# A nanobody against a Pseudomonas DUF3077 protein

The surface covered by this nanobody was largely helical, a mixture of leucine, methionine and alanine with charged side chains of both signs. It belonged to a DUF3077 domain-containing protein from Pseudomonas, and our sequence may represent just one domain of it.

Target: MSFDDSEPVDNANHVAVLQVELATTLLRREWKKVLQAIERAPNQKMLVHTASVAHGFALGLLAGEIITTRGYQAMTALISKAELMMHAELSSKSK

Starting nanobody: EVQLVESGGGVVQPGGSLRLSCVASRIDVDLSVMAWYRQTPGNQRDWLATILFAGTTRYADSVKGRFTVSRDNAKNTVYLQMNSLRPEDTALYYCRDTLRGYWGQGTLVTVSS

Here is the predicted structure of the unmutated complex.
């Protein structure tokens, strides 16, 4: 089964997940802020909130045509991986 | 393509120090969760240290107090400062972009008299 001419399905996650390219310093700074907020969440409720804000940021950029669908998929994959990692961290501390 | 290139490995006496570097391309190290691992022959890779988005660090108990992870965002580089090295620290050392799952090629550290 051939996936495509240049980027097979197995490699599509490699390209889409890995590269978030934002055109302005302000966009890059705000993207950094939403990711850092996930790290700083003090509990599971705030983790869900900060991840939701980050997802809203990415969706807004997609809706405004500031990023492509590939860029959006990369951002959401990174947000979800960060949320899962912090969820495990907070769970190990206490319940 | 994301590339992680480790360097700074070598041969050092017990009690000595080394600083490893991991230079990243096509990602920003402060927009990922970067980690150091090591591997000895016949064993799986062991986690050593992690540095998070805002600079929070975590360490495995086996290296806590001896190893320090840091980064220089301007150089897009993550460091592992290794002090008080022991023969059991002899291993191939890897940098990892934990969020994307990428590994570097590794740099060899040998601690022996």
């Amino acid at each position: 089964m051939s996936f495509d001419d240049s980027e097979p399905v197995d490699n599509a996650n490699h390209v889409a997940v890995l590269q978030v390219e934002l055109a302005t310093t302000l966009l890059r700074r705000e993207w950094k802020k939403v990711l850092q907020a996930i790290e700083r969440a003090p509990n599971q409720k705030m983790l869900v909130h900060t991840a939701s804000v980050a997802h809203g940021f990415a969706l807004g950029l997609l809706a405004g045509e500031i990023i492509t669908t590939r860029g959006y998929q990369a951002m959401t994959a990174l947000i979800s991986k960060a949320e899962l990692m912090m969820h495990a961290e907070l769970s190990s501390k206490s319940k | 393509e994301v590339q992680l290139v480790e360097s700074g490995g070598g041969v050092v006496q017990p009690g000595g120090s080394l600083r490893l570097s991991c230079v990243a391309s096509r990602i920003d190290v402060d927009l990922s969760v970067m980690a150091w691992y090591r591997q000895t022959p016949g064993n799986q890779r062991d986690w050593l240290a992690t540095i998070l988005f805002a600079g929070t660090t975590r360490y495995a108990d086996s290296v806590k107090g001896r190893f320090t992870v840091s980064r220089d965002n301007a150089k897009n580089t993550v460091y592992l400062q290794m002090n008080s090295l022991r023969p059991e620290d002899t291993a191939l050392y890897y940098c990892r972009d934990t969020l994307r799952g990428y590994w570097g090629q590794g740099t060899l550290v040998t601690v022996s008299s």

Every structure here was a model, and every verdict on binding came from a calculation on the predicted interface, with nothing measured. Residues are numbered sequentially along each chain, without an antibody numbering scheme.

At the outset, the binder's CDR1 lay against target K32, L35 and M85, its CDR2 reached Q36, E39 and E89, and its CDR3 met L18, L78 and K81. A script chose the mutations, applying them each time to the best design so far, which we will call the incumbent.

## 1. V33→Y

We began in the binder's CDR1, where V33 rested against target M85, and replaced it with tyrosine. The mutation was computed to be favorable, and it gave us a new incumbent.

Y33 kept M85 and also reached target F3, A82 and M86. The binder repositioned, bringing its framework residues R45 and W47 against the target's N-terminal stretch. Flexible methionines fit well around an aromatic ring, so the tyrosine probably covered a greasy patch too broad for valine.

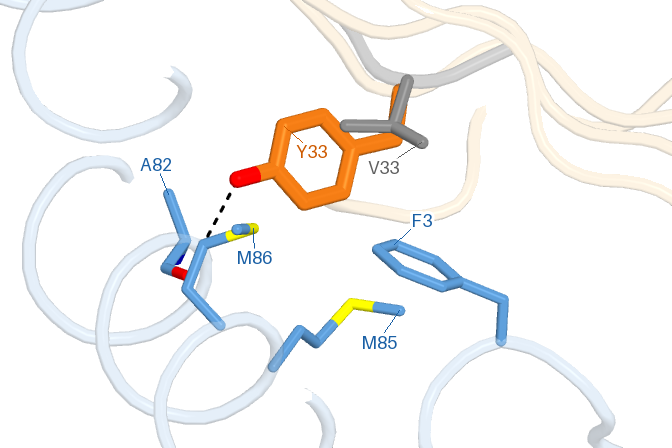
V33→Y near target F3, A82, M85 and M86, with the old side chain gray, the new one orange and target residues blue. Throughout, dashed lines are the polar contacts of just the one model drawn; the description keeps to bonds found in a majority of the models.

## 2. L52→G

Binder L52, in CDR2, touched target F3 and E39, and this trial made it a glycine. The variant ranked worse and was set aside.

G52 only grazed E39, and in the altered arrangement binder Y33 lost target F3 and A82. Neighboring CDR2 residues gained some contacts, but these apparently could not make up for the missing side chain and a presumably floppier loop.

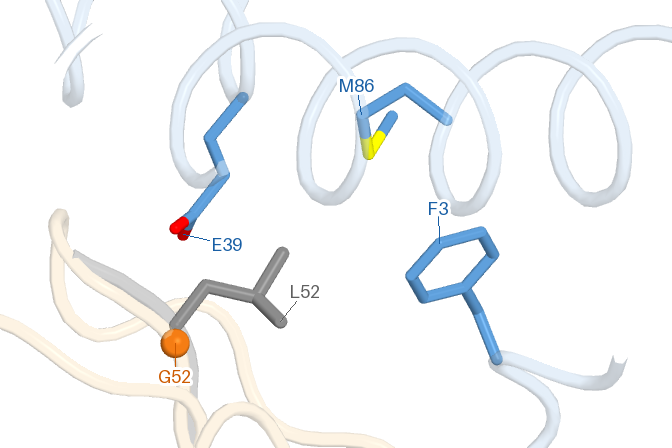
L52→G, shown with target F3, E39 and M86.

## 3. L52→K

The same leucine, still against target F3 and E39, next became lysine. The calculation favored this mutation, and K52 was carried forward.

Lysine stayed in contact with E39 and formed a salt bridge to target E89. Binder Y33 lost F3 and A82 here too, while binder D28 gained hydrogen bonds to target Q19. A long side chain with a positive tip plausibly suited a site between glutamates, supplying both the bulk that glycine lacked and a complementary charge.

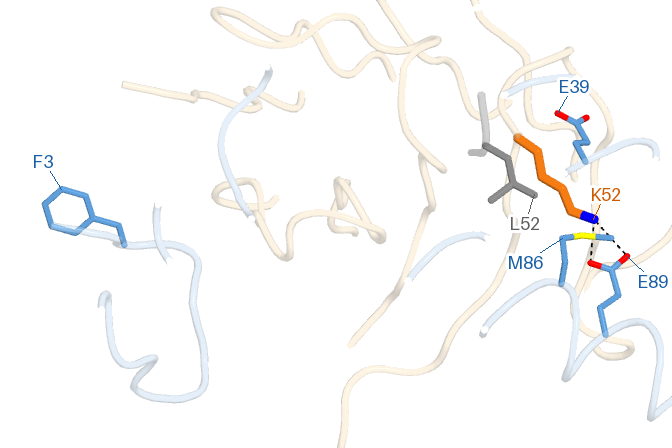
L52→K among target F3, E39, M86 and E89.

## 4. D28→Q

In CDR1, binder D28 now lay against target Q19 and hydrogen-bonded to it. Changing it to glutamine was predicted to be deleterious, so the aspartate stayed.

Q28 merely brushed target Q19 and K32, and as the binder moved, its R100 also lost touch with Q19. Glutamine can make hydrogen bonds, but the shorter, charged aspartate seems to have fitted this geometry better.

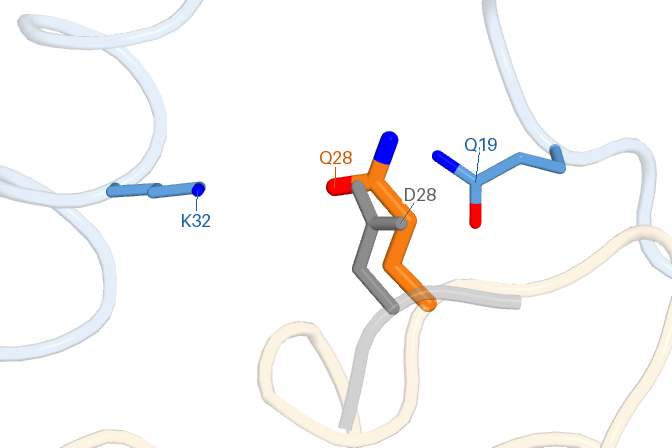
D28→Q beside target Q19 and K32.

## 5. L31→Y and F53→V

Binder L31, in CDR1, sat against target W31 and K32. Binder F53, in CDR2, touched target L35, Q36, E39 and A82, with a backbone hydrogen bond to E39. They became tyrosine and valine, respectively. Together they ranked better, and both entered the incumbent.

Y31 kept the leucine's partners and added a hydrogen bond to the backbone of target R28. V53 nestled against K32, L35 and Q36, preserving the bond to E39. With the binder reseated, its K52 reached target M86, and its R26 took over from D28 at target Q19. This trial alone could not tell us which mutation mattered.

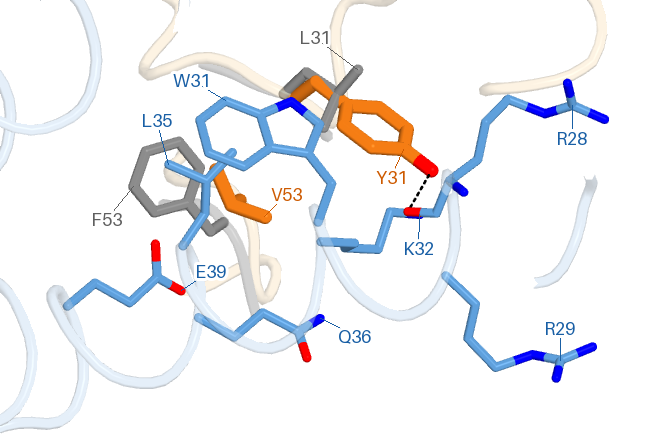
L31→Y and F53→V with target R28, W31, K32, L35, Q36 and E39.

## 6. Y31→L

Binder Y31, which touched target W31 and K32 and bonded to the R28 backbone, was returned to leucine. The reversal was predicted to be neutral, and the incumbent kept its tyrosine.

L31 held on to W31 and K32 without the hydrogen bond, which therefore looked dispensable. Because this variant still carried V53, it pointed to F53→V as the main source of the preceding gain. Perhaps the smaller residue let CDR2 settle more comfortably against the helix.

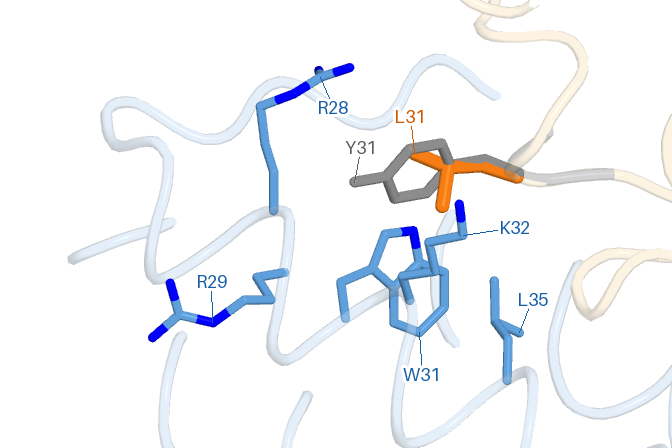
Y31→L next to target R28, W31, K32 and L35.

## 7. R58→Y

Binder R58, in CDR2, leaned on target E89 and formed a salt bridge with it. Tyrosine in its place was strongly disfavored by the calculation and was not kept.

Y58 still hydrogen-bonded to E89, but the binder was displaced and its K52 lost target M86. A neutral hydroxyl was likely a poor substitute for a positive charge facing this glutamate.

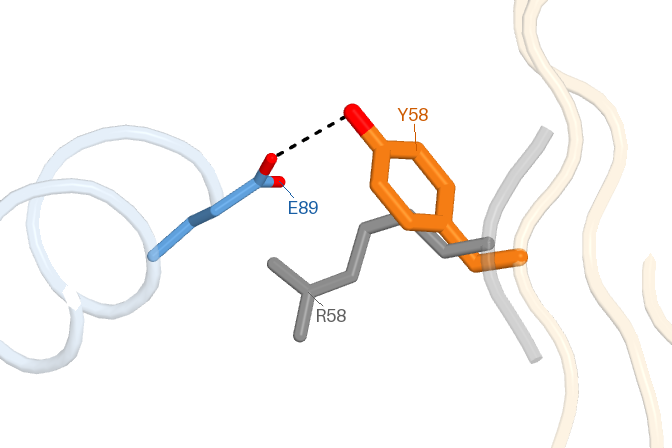
R58→Y opposite target E89.

## 8. R100→K

In CDR3, binder R100 lay against target L18 and L78 and hydrogen-bonded to the L18 backbone. We turned it into lysine. The variant ranked far worse, leaving the incumbent in place.

No reliable bound arrangement emerged, so there were no new contacts to inspect. Since the charge was preserved, the site may have needed arginine's reach and its flat guanidinium group, which can both donate hydrogen bonds and lie against nonpolar neighbors.

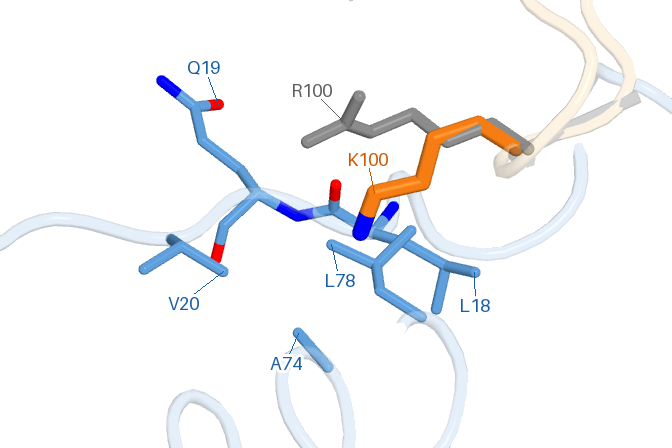
R100→K laid onto the incumbent's pose, with target L18, Q19, V20, A74 and L78.

## 9. Y33→V and V53→F

Binder Y33 covered target M85 and M86, while binder V53 touched target K32, L35 and Q36 and bonded to E39. Both were restored to their starting identities. The pair was computed to be unfavorable, and we kept Y33 and V53.

V33 reached only M85, and F53 traded K32 for contact with E39 and A82. The binder moved, its K52 slipping from target M86 to M85. The loss could not be divided between the mutations, although it agreed with the earlier evidence at both positions.

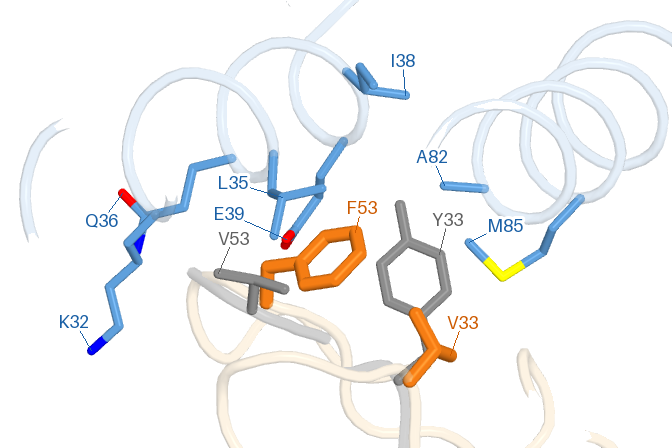
Y33→V and V53→F amid target K32, L35, Q36, E39, A82 and M85.

## 10. R26→K and Y31→R

Both mutations fell in CDR1. Binder R26, hydrogen-bonded to target Q19, became lysine, and binder Y31, against target W31, K32 and the R28 backbone, became arginine. This combination was predicted to be highly deleterious and was dropped.

The model could not place the binder with confidence. An arginine at binder position 31 might have been repelled by target R28 and K32, but a weakened link to Q19 could also have contributed.

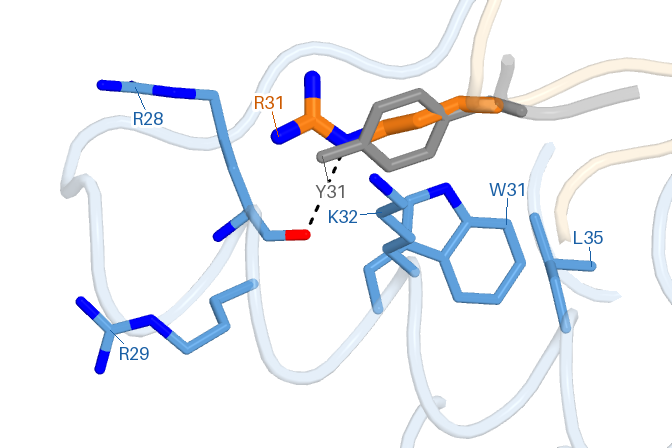
Y31→R near target R28, R29, W31, K32 and L35.

## 11. L99→Q

Binder L99, in CDR3, rested on target K81 and A82, and here it became glutamine. The calculation disfavored this heavily, so leucine remained.

The variant had no dependable docking position. Alanine and the hydrocarbon stem of lysine offer a nonpolar surface, where a polar amide would probably give up water without finding a partner.

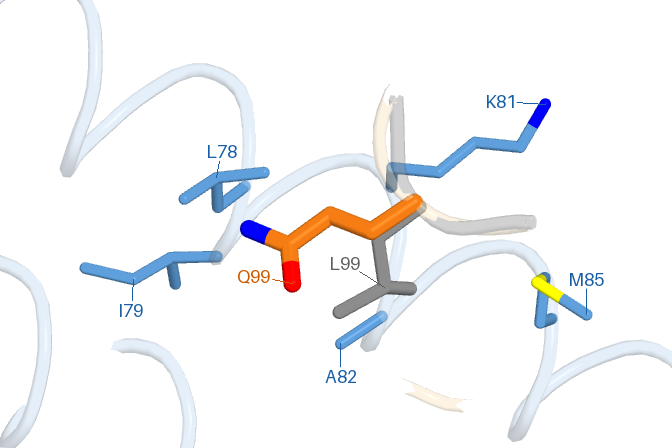
L99→Q placed on the incumbent's pose, with target L78, K81, A82 and M85.

## 12. R100→M

We returned to binder R100, with its contacts to target L18 and L78 and its bond to the L18 backbone, and substituted methionine. The result ranked far below the incumbent, which stood.

Again the complex was too uncertain to interpret. Methionine could suit the leucines but could not supply arginine's side-chain hydrogen bonds. Taken with the lysine result, this suggested that neither charge nor a long greasy chain sufficed alone.

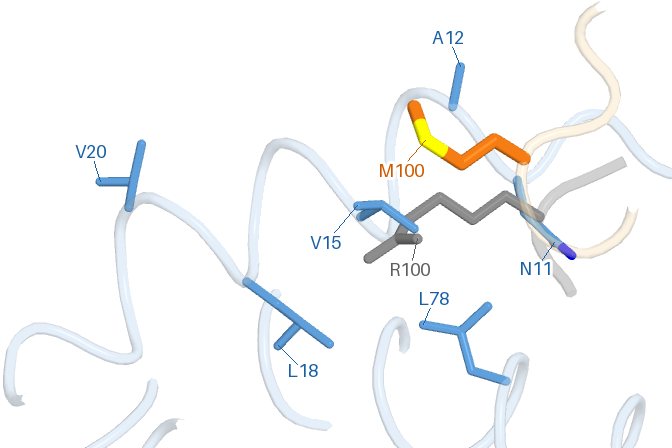
R100→M with target V15, L18, V20 and L78.

## 13. L99→Y

Binder L99, still on target K81 and A82, was next exchanged for tyrosine. This was computed to be very unfavorable, and it went no further.

No trustworthy binding mode was found. The aromatic ring that had helped at binder position 33 may have been too large or too rigid this close to the helix.

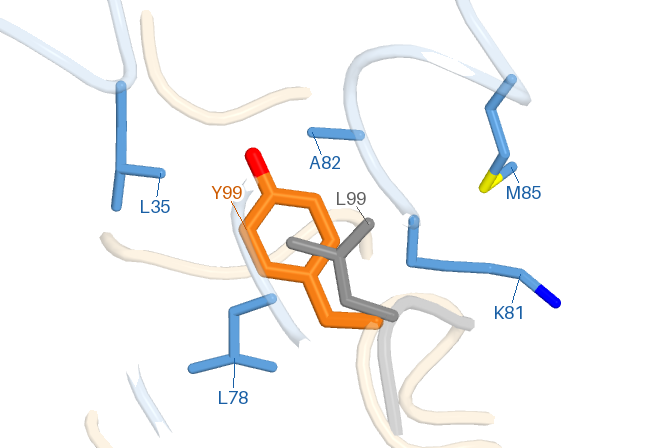
L99→Y overlaid on the incumbent's pose, with target L35, L78, K81, A82 and M85.

## 14. Y102→L

Binder Y102, at the end of CDR3, had no consistent contact with the target. Its replacement by leucine was predicted to be beneficial, and the variant became the incumbent.

L102 only skimmed target V15, though the binder's placement changed. The contacts did not explain the gain, and an indirect effect on the shape of CDR3 was only one possibility.

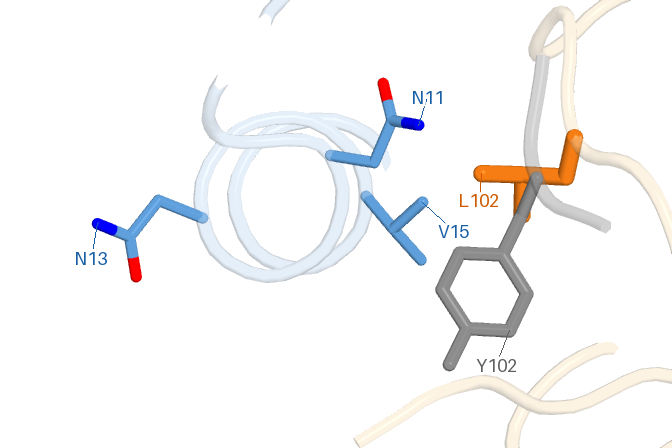
Y102→L near target N11, N13 and V15.

## 15. Y31→W and L102→I

Binder Y31, against target W31, K32 and the R28 backbone, became tryptophan, while binder L102, just within reach of target V15, became isoleucine. The calculation came out strongly against the pair, and neither was retained.

The binder's position was left unresolved. Tryptophan might have crowded the helix, or isoleucine's branch near the backbone might have disturbed CDR3, and we could not separate these explanations.

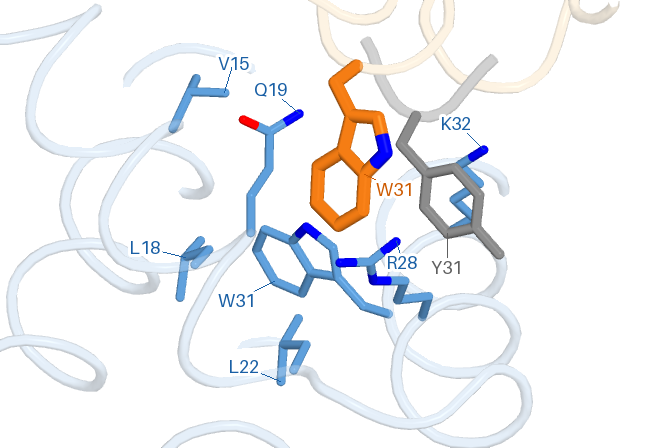
Y31→W with target L18, Q19, R28, W31 and K32.

## 16. L99→W

This trial put tryptophan in place of binder L99, the residue on target K81 and A82. It ranked much worse, and the incumbent was unchanged.

The prediction settled on no convincing complex. With glutamine, tyrosine and tryptophan all disfavored, the simplest reading was a snug site suited to a nonpolar side chain of about leucine's size.

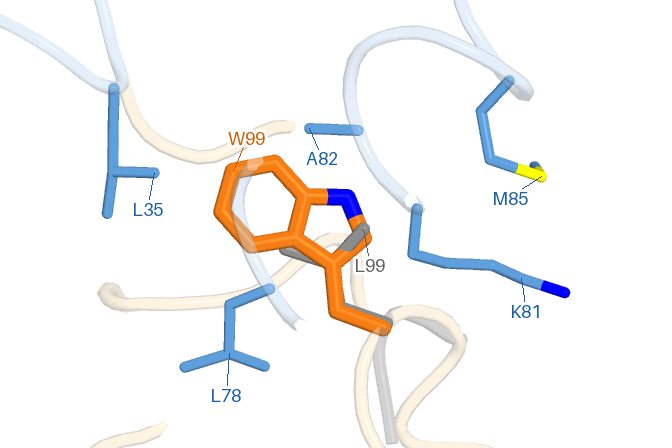
L99→W set onto the incumbent's pose, with target L35, L78, K81, A82 and M85.

## 17. Y31→L

Binder Y31 still touched target W31 and K32 and bonded to the R28 backbone. We changed it to leucine again, now with L102 present. The variant ranked about level with the incumbent, so tyrosine stayed.

L31 contacted target R28, W31, K32 and L35. Binder D28 and D30 gained salt bridges to R28, while binder R26 lost its backbone bond to Q19. These exchanges apparently balanced out, a reminder that new salt bridges need not improve a prediction.

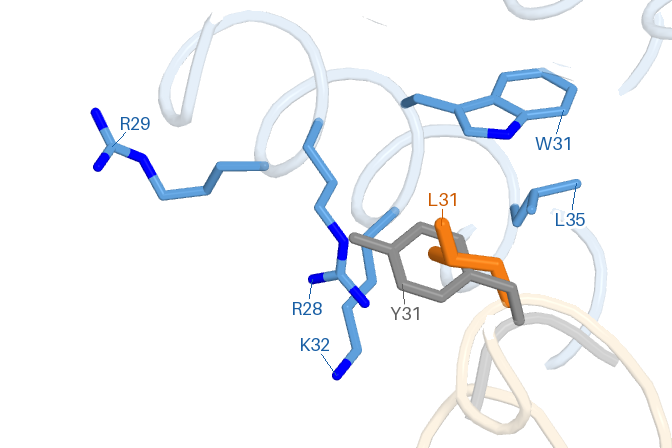
Y31→L alongside target R28, W31, K32 and L35.

## What this target wants from a binder

The best design overall came from trial 14 and carried L31→Y, V33→Y, L52→K, F53→V and Y102→L. It ranked far better than the starting nanobody, and its interface was predicted with confidence.

Final nanobody: EVQLVESGGGVVQPGGSLRLSCVASRIDVDYSYMAWYRQTPGNQRDWLATIKVAGTTRYADSVKGRFTVSRDNAKNTVYLQMNSLRPEDTALYYCRDTLRGLWGQGTLVTVSS

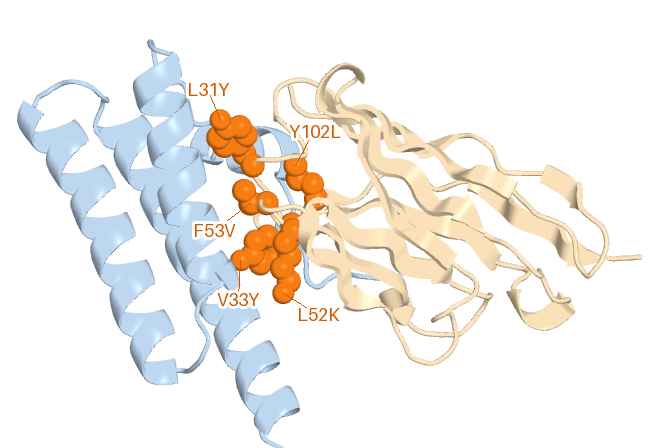
The final complex, with the target pale blue, the binder pale orange and the side chains that differ from the start as orange spheres.

In CDR3, the predictions favored a tightly specified pair: L99 on target K81 and A82, and R100 against target L18 and L78 with a bond to the L18 backbone. They also preferred leucine to tyrosine at binder position 102, for reasons that remained unclear.

In CDR2, they favored positive charge at binder positions 52 and 58, facing target E89, and a compact valine at 53 beside target K32, L35 and Q36, with the loop's backbone bonded to target E39. In CDR1, they favored tyrosine at 33 over target M85 and M86, and accepted either leucine or tyrosine at 31 against target W31 and K32. Binder D30 paired with K32 but was never varied.

The calculations argued against polar or aromatic replacements at binder position 99, lysine or methionine at 100, glycine at 52, tyrosine at 58 and glutamine at 28. Arginine and tryptophan at 31 were suspect too, although each was tried only alongside another mutation.